Scientist: A lone tryptophan sits in a loop of this site, which also spans a strand and a helix. The target is TsaB, a subunit of the tRNA threonylcarbamoyltransferase complex from a Synergistaceae bacterium.

Its sequence is: MTLNLAINCSTAWTSIGLSERGTVLAEMNLNIGRGQSSELPKAVAEILRLSARSLDQVDLFVLATGPGSFTGVRVGLSYGLALAAARRCPVVPVNTLELMAYQAAAVSRGNVFVPILNAKRGYFYAAAYEMNLETNRLSGLWEPGFFSFSQLEERLSSWGEKTLLILEKPRSLPLFVTPGFVYEDFIPSGGRLALLGDLLFERTTAPEAVKGIYLRAPDFG

The starting 66-residue minibinder is: MSKVLQDAIRFARGLVEDENPTIEAELVMADNPEDGTTASDINLHVVKGKQEVEIHILVIRPIGDN

How do they fit together?

Colleague: The binder's third strand pairs with the target's strand through backbone hydrogen bonds to L25, E27, N29 and N31, while its first helix lies against the target helix carrying K42. The structures and binding effects are all model predictions, so experiments might show something different.

Scientist: G14, in that binder helix, only grazes target K42. Does G14Y push affinity up or down?

Colleague: Up, in the prediction, and this mutant becomes the parent sequence. Y14 rests against target K42 and hydrogen-bonds to it through its own backbone. Binder E17 gains a salt bridge to that lysine, and binder L15 reaches target L30 and I32. Replacing flexible glycine probably steadies the helix while adding contact surface.

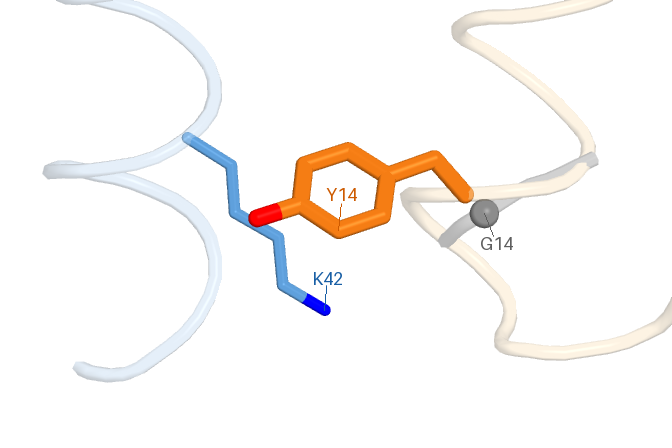
G14Y beside target K42, with the old side chain gray, the new one orange and target residues blue. In every panel, a dashed line is a polar contact in that particular model; only those that persist from model to model count as bonds in the text.

Scientist: Binder E54, on the pairing strand, touches target W13 and shares backbone bonding with N31. Is E54D favourable?

Colleague: It is predicted to be neutral, so the parent sequence stays. Aspartate keeps both interactions, suggesting that glutamate's extra length is unnecessary.

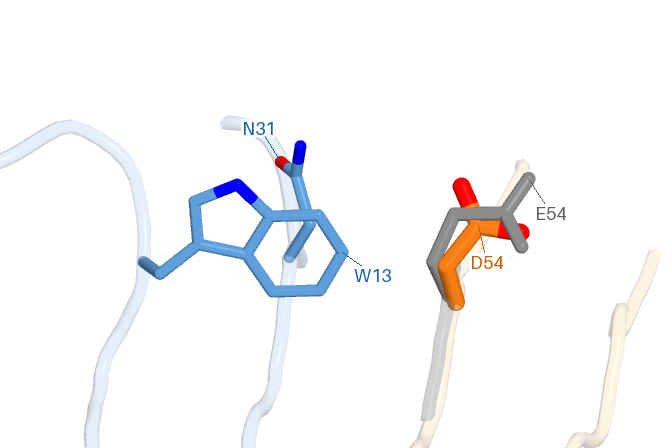
E54D with target W13 and N31.

Scientist: Further along, binder I60 touches target V24 and pairs with the L25 backbone. Would I60W loosen the hold?

Colleague: No, the modelled hold is about the same, and I60 stays. Tryptophan keeps the pairing and covers target V24, L25 and A26, but the wider contact brings no evident benefit.

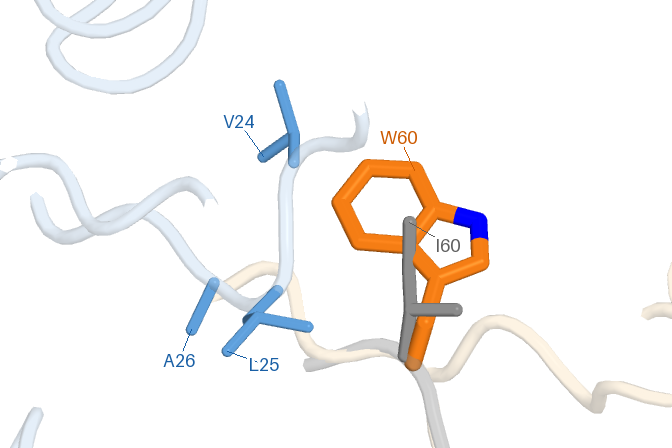
I60W with target V24, L25 and A26.

Scientist: Its strand neighbour V59 leans on target L50. Would V59M mature affinity?

Colleague: No, predicted affinity stays flat. Methionine meets the same leucine, apparently doing the same hydrophobic job, and is not kept.

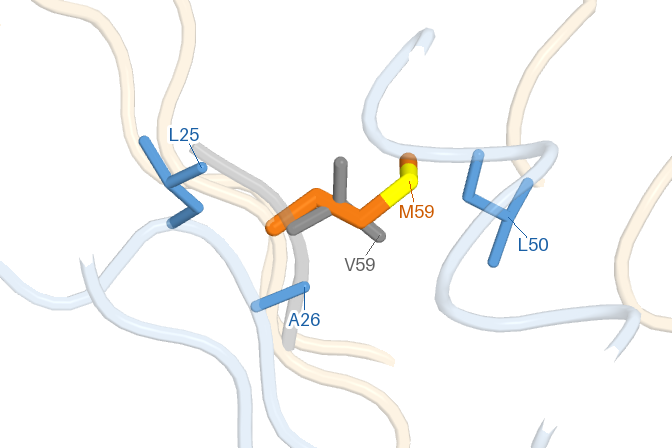
V59M with target L25, A26 and L50.

Scientist: Binder I57 sits mid-strand against target M28. Which way does I57H move affinity?

Colleague: Sharply down, by prediction. Histidine still touches M28, but binder V59 loses target L50, and binder Y14 loses its bond to target K42. A polar ring probably fits poorly among these hydrophobic side chains.

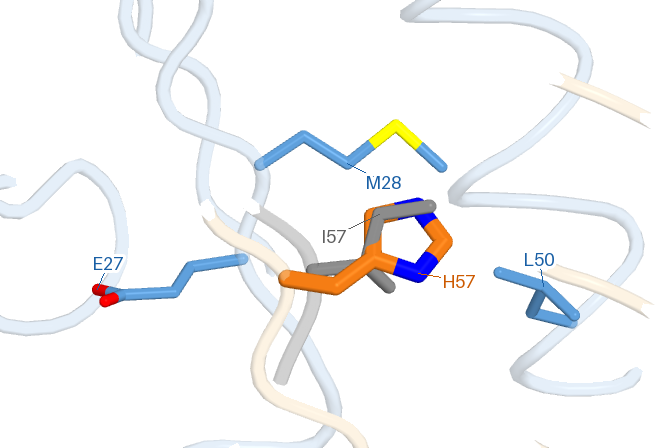
I57H with target E27, M28 and L50.

Scientist: Near the strand's end, binder R61 hydrogen-bonds to the backbone of target L50. Is R61H a favourable change?

Colleague: It computes as neither favourable nor harmful, and R61 stays. Histidine makes no lasting target contact, so the arginine's bond seems to contribute little.

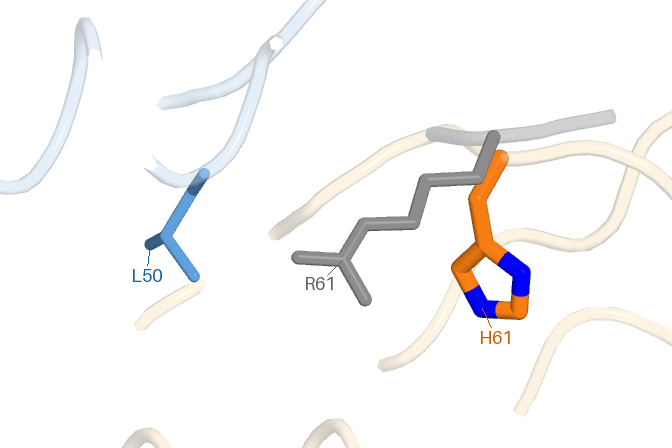
R61H with target L50.

Scientist: Binder strand residue I55 rests on target L30. Would you expect I55L to weaken the grip?

Colleague: No, the expected grip is much the same, so I55 remains. Leucine touches target M28 as well as L30, while binder L15 loses target L30 and I32, and binder Y14 loses its hydrogen bond. Gains and losses may cancel.

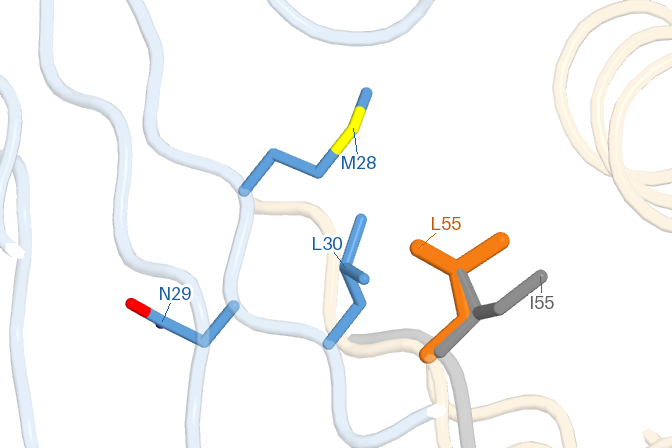
I55L with target M28, N29 and L30.

Scientist: Binder L58 touches target E27 and pairs with its backbone, while I60 touches target V24. Would L58I/I60K count as affinity-maturing?

Colleague: No, computed affinity is level, and neither mutation is kept. Isoleucine still touches E27, and lysine shifts to target T23. Both preserve the backbone pairing, which may explain the tolerance.

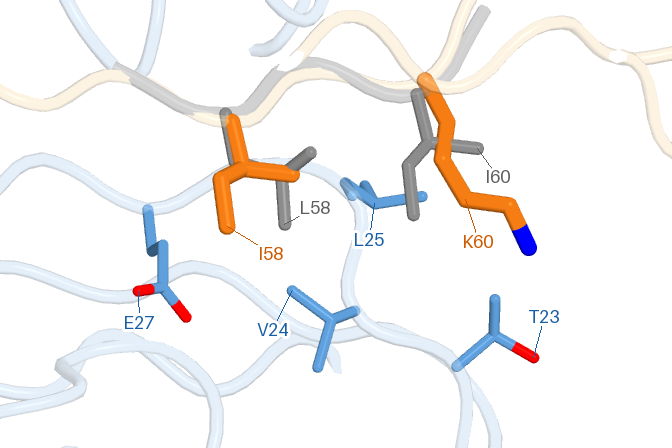
L58I/I60K with target T23, V24, L25 and E27.

Scientist: F11, on the binder helix, nestles among target M28, K42, A43 and E46, and binder I55 meets target L30. Does F11M/I55N raise or lower affinity?

Colleague: It lowers predicted affinity greatly, and no reliable bound arrangement emerges. I suspect polar asparagine suits the hydrophobic surface poorly, but the two mutations cannot be separated here.

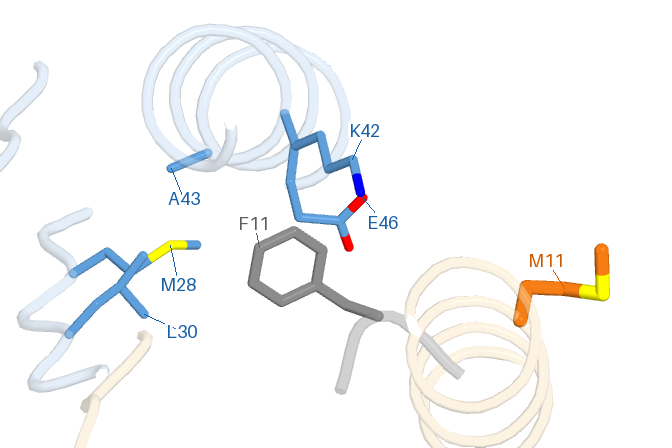
F11M, with the mutant laid onto the parent sequence's pose, among target M28, L30, K42, A43 and E46.

Scientist: Back at binder I60, beside target V24, does I60T favour binding?

Colleague: The prediction is neutral, leaving the parent sequence unchanged. Threonine hydrogen-bonds to the V24 backbone, and both touches and pairs with target L25. This position seems to accept very different chemistries.

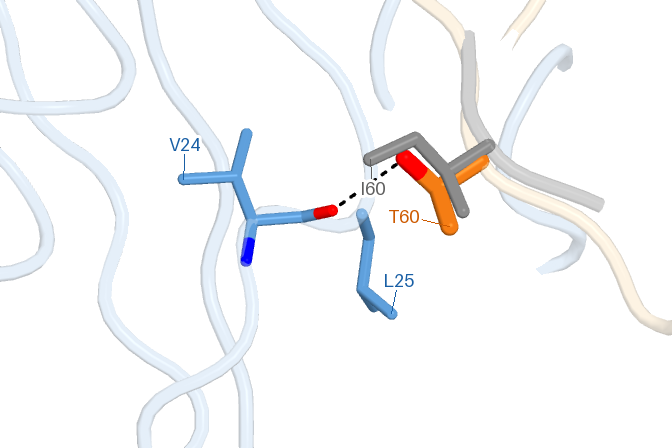
I60T with target V24 and L25.

Scientist: Binder H56 bonds to target N29 through both backbone and side chain, and R61 bonds to target L50. Would H56L/R61M loosen the hold?

Colleague: No, the predicted hold is essentially unchanged, and neither is adopted. Leucine keeps the backbone pairing and lies against target W13 and N29, while methionine only brushes L50. Packing may offset the lost hydrogen bonds, or they may matter little.

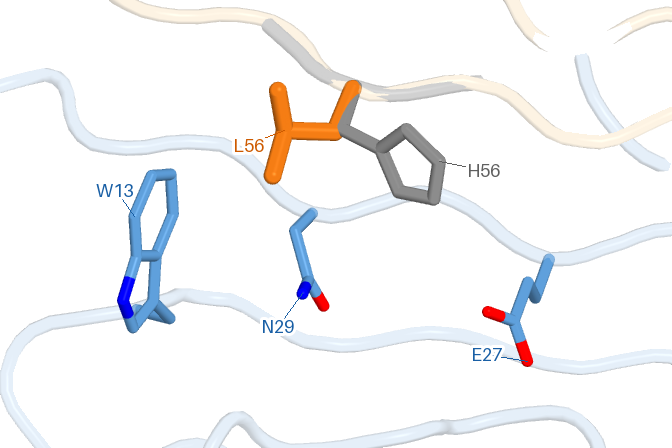
H56L with target W13, E27 and N29.

Scientist: Binder helix residue L15 contacts target L30, I32, E39 and K42, while H56 bonds to target N29. Does L15S/H56Y mature affinity?

Colleague: No, it severely erodes modelled affinity. Serine has no stable target contact, while tyrosine keeps the backbone pairing and trades the side-chain bond for contact with target W13. Losing leucine's hydrophobic bulk is the likelier cause, though neither mutation appears alone.

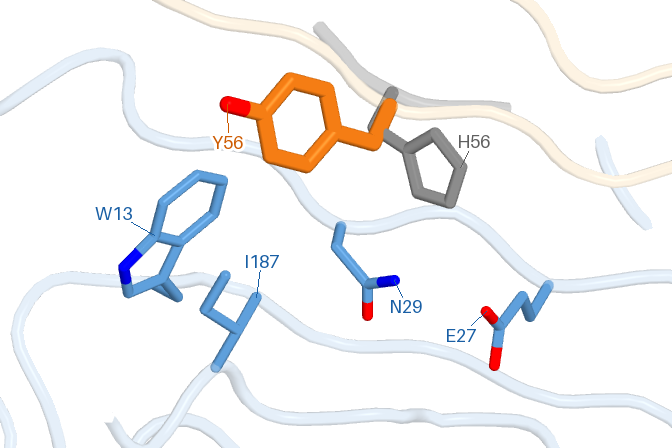
H56Y with target W13, E27, N29 and I187.

Scientist: F11S/R61M removes the binder's ring from between target M28 and the target helix, along with the arginine bonded to target L50. Is affinity up or down?

Colleague: Neither, the prediction suggests, so the parent sequence stands. Serine hydrogen-bonds to target E46 and R49, and methionine makes no steady contact. Binder D7 and R10 also engage target R49, so new interactions may compensate for the missing ring.

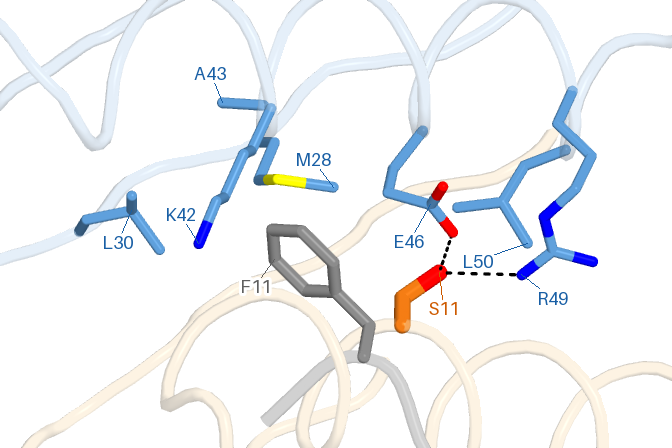
F11S with target residues including M28, E46 and R49.

Scientist: Binder E52, early in the strand, hardly reaches target N31 and I32. Is E52Q favourable?

Colleague: Neutral, as modelled, and not retained. Glutamine just skims N31, probably too peripheral for the charge to matter.

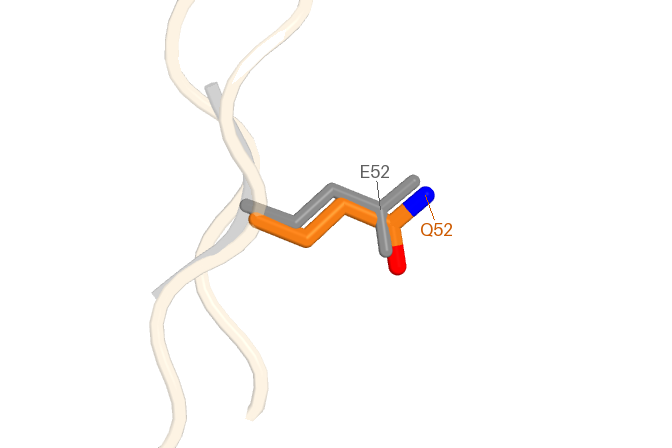
E52Q, with no target residue near enough to draw.

Scientist: Binder Y14 lies against target K42, and binder L58 against target E27. Would Y14H/L58Q slacken the hold?

Colleague: No, the computed hold is similar, and neither carries forward. Histidine reproduces tyrosine's contacts with K42, so another ring seems to serve. Glutamine keeps only the backbone pairing with E27, suggesting that leucine's packing adds little.

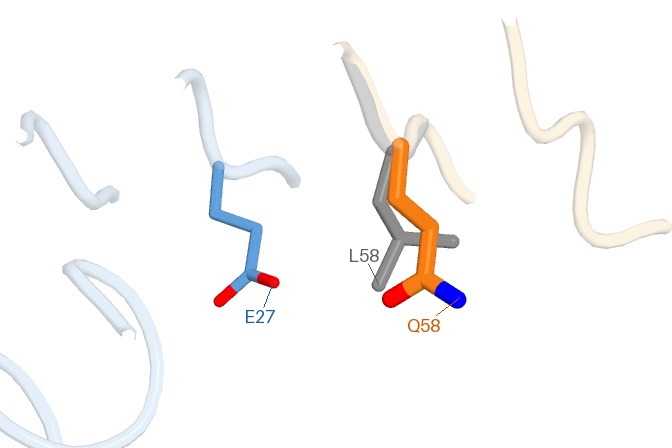
L58Q with target E27.

Scientist: Y14P/H56Q changes the binder residues bonded to target K42 and N29, respectively. Is that affinity-maturing?

Colleague: No, predicted affinity erodes. Glutamine preserves the bonds to N29, but proline loses steady target contact, and binder L15 and E17 also let go of K42. Proline lacks the backbone hydrogen that helices use and may distort this one, though its effect is not isolated.

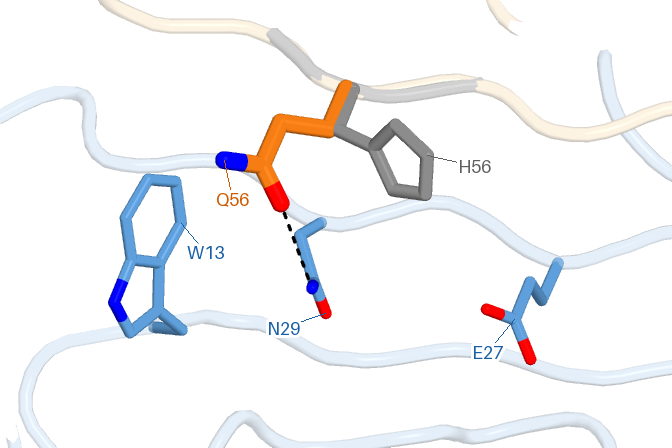
H56Q with target W13, E27 and N29.

Scientist: Binder E54 touches target W13, and binder L58 touches target E27. Which way does E54D/L58W push affinity?

Colleague: Up, by prediction, and both mutations join G14Y in the parent sequence. Aspartate keeps the earlier contacts, while tryptophan lies across target V24 and A26 and still pairs with E27. Binder D7 and I57 gain contact with target L50. Since E54D alone is neutral, the broad ring covering small hydrophobic residues probably supplies the gain, although the two could cooperate.

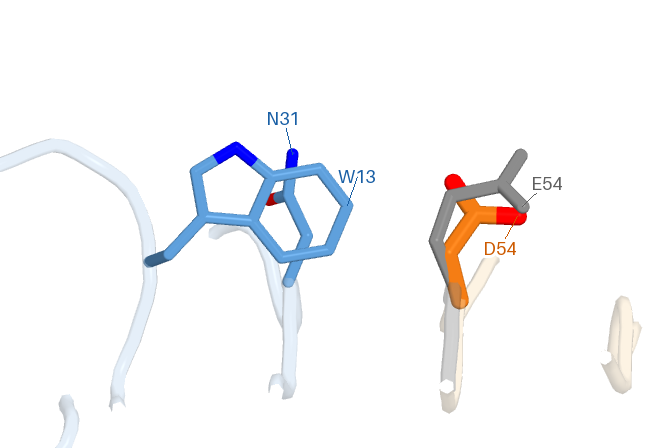
E54D with target W13 and N31.

Scientist: Binder I57 now touches target M28 and L50, and V59 touches target A26 and L50. Is I57F/V59T favourable?

Colleague: No, it is predicted to be strongly unfavourable. Phenylalanine keeps both contacts, while threonine leaves L50 and bonds to the target's L25 backbone. Binder F11 loses target L30, and binder Y14 loses its hydrogen bond. Crowding by the ring, added polarity or both could be responsible.

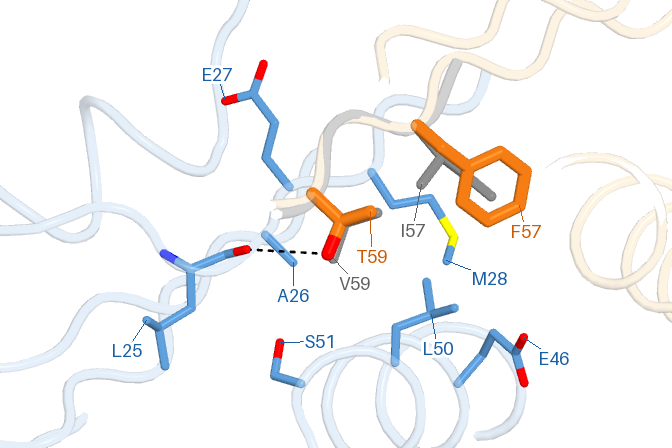
I57F/V59T with target residues including L25, A26, M28 and L50.

Scientist: Which design comes out best overall?

Colleague: G14Y/E54D/L58W, which is predicted to bind far better than the start.

Its sequence is: MSKVLQDAIRFARYLVEDENPTIEAELVMADNPEDGTTASDINLHVVKGKQEVDIHIWVIRPIGDN

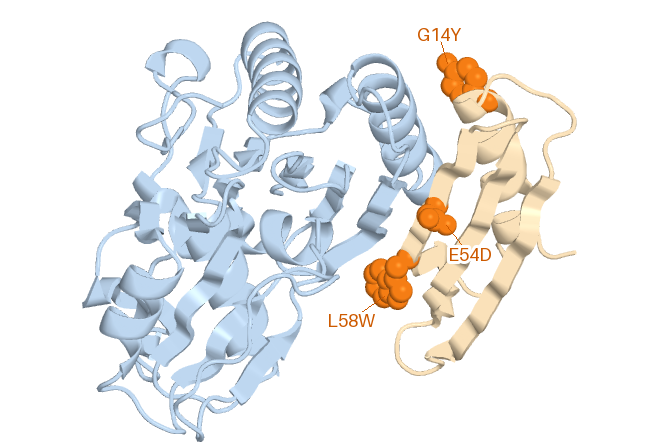
The whole final complex, with the target pale blue, the binder pale orange and the G14Y/E54D/L58W side chains as orange spheres.

Scientist: So what does this target want from a binder?

Colleague: The predictions favour a strand paired through the backbones of binder positions 54, 56, 58 and 60, with aliphatic side chains between them covering target M28, L30 and L50. That means isoleucine or leucine at binder position 55, isoleucine at 57, and valine or methionine at 59. Tryptophan at 58, seen alongside D54, extends the cover to target V24 and A26.

On the binder helix, they favour leucine at 15 and a ring such as tyrosine at 14, which joins E17 around target K42. Binder F11 packs broadly, though serine with polar contacts is tolerated alongside R61M. Binder positions 52, 60 and 61 are forgiving.

They argue against histidine at binder position 57 and, less certainly because the evidence comes from paired mutations, against phenylalanine there, proline at 14, and polar side chains at 15, 55 or 59.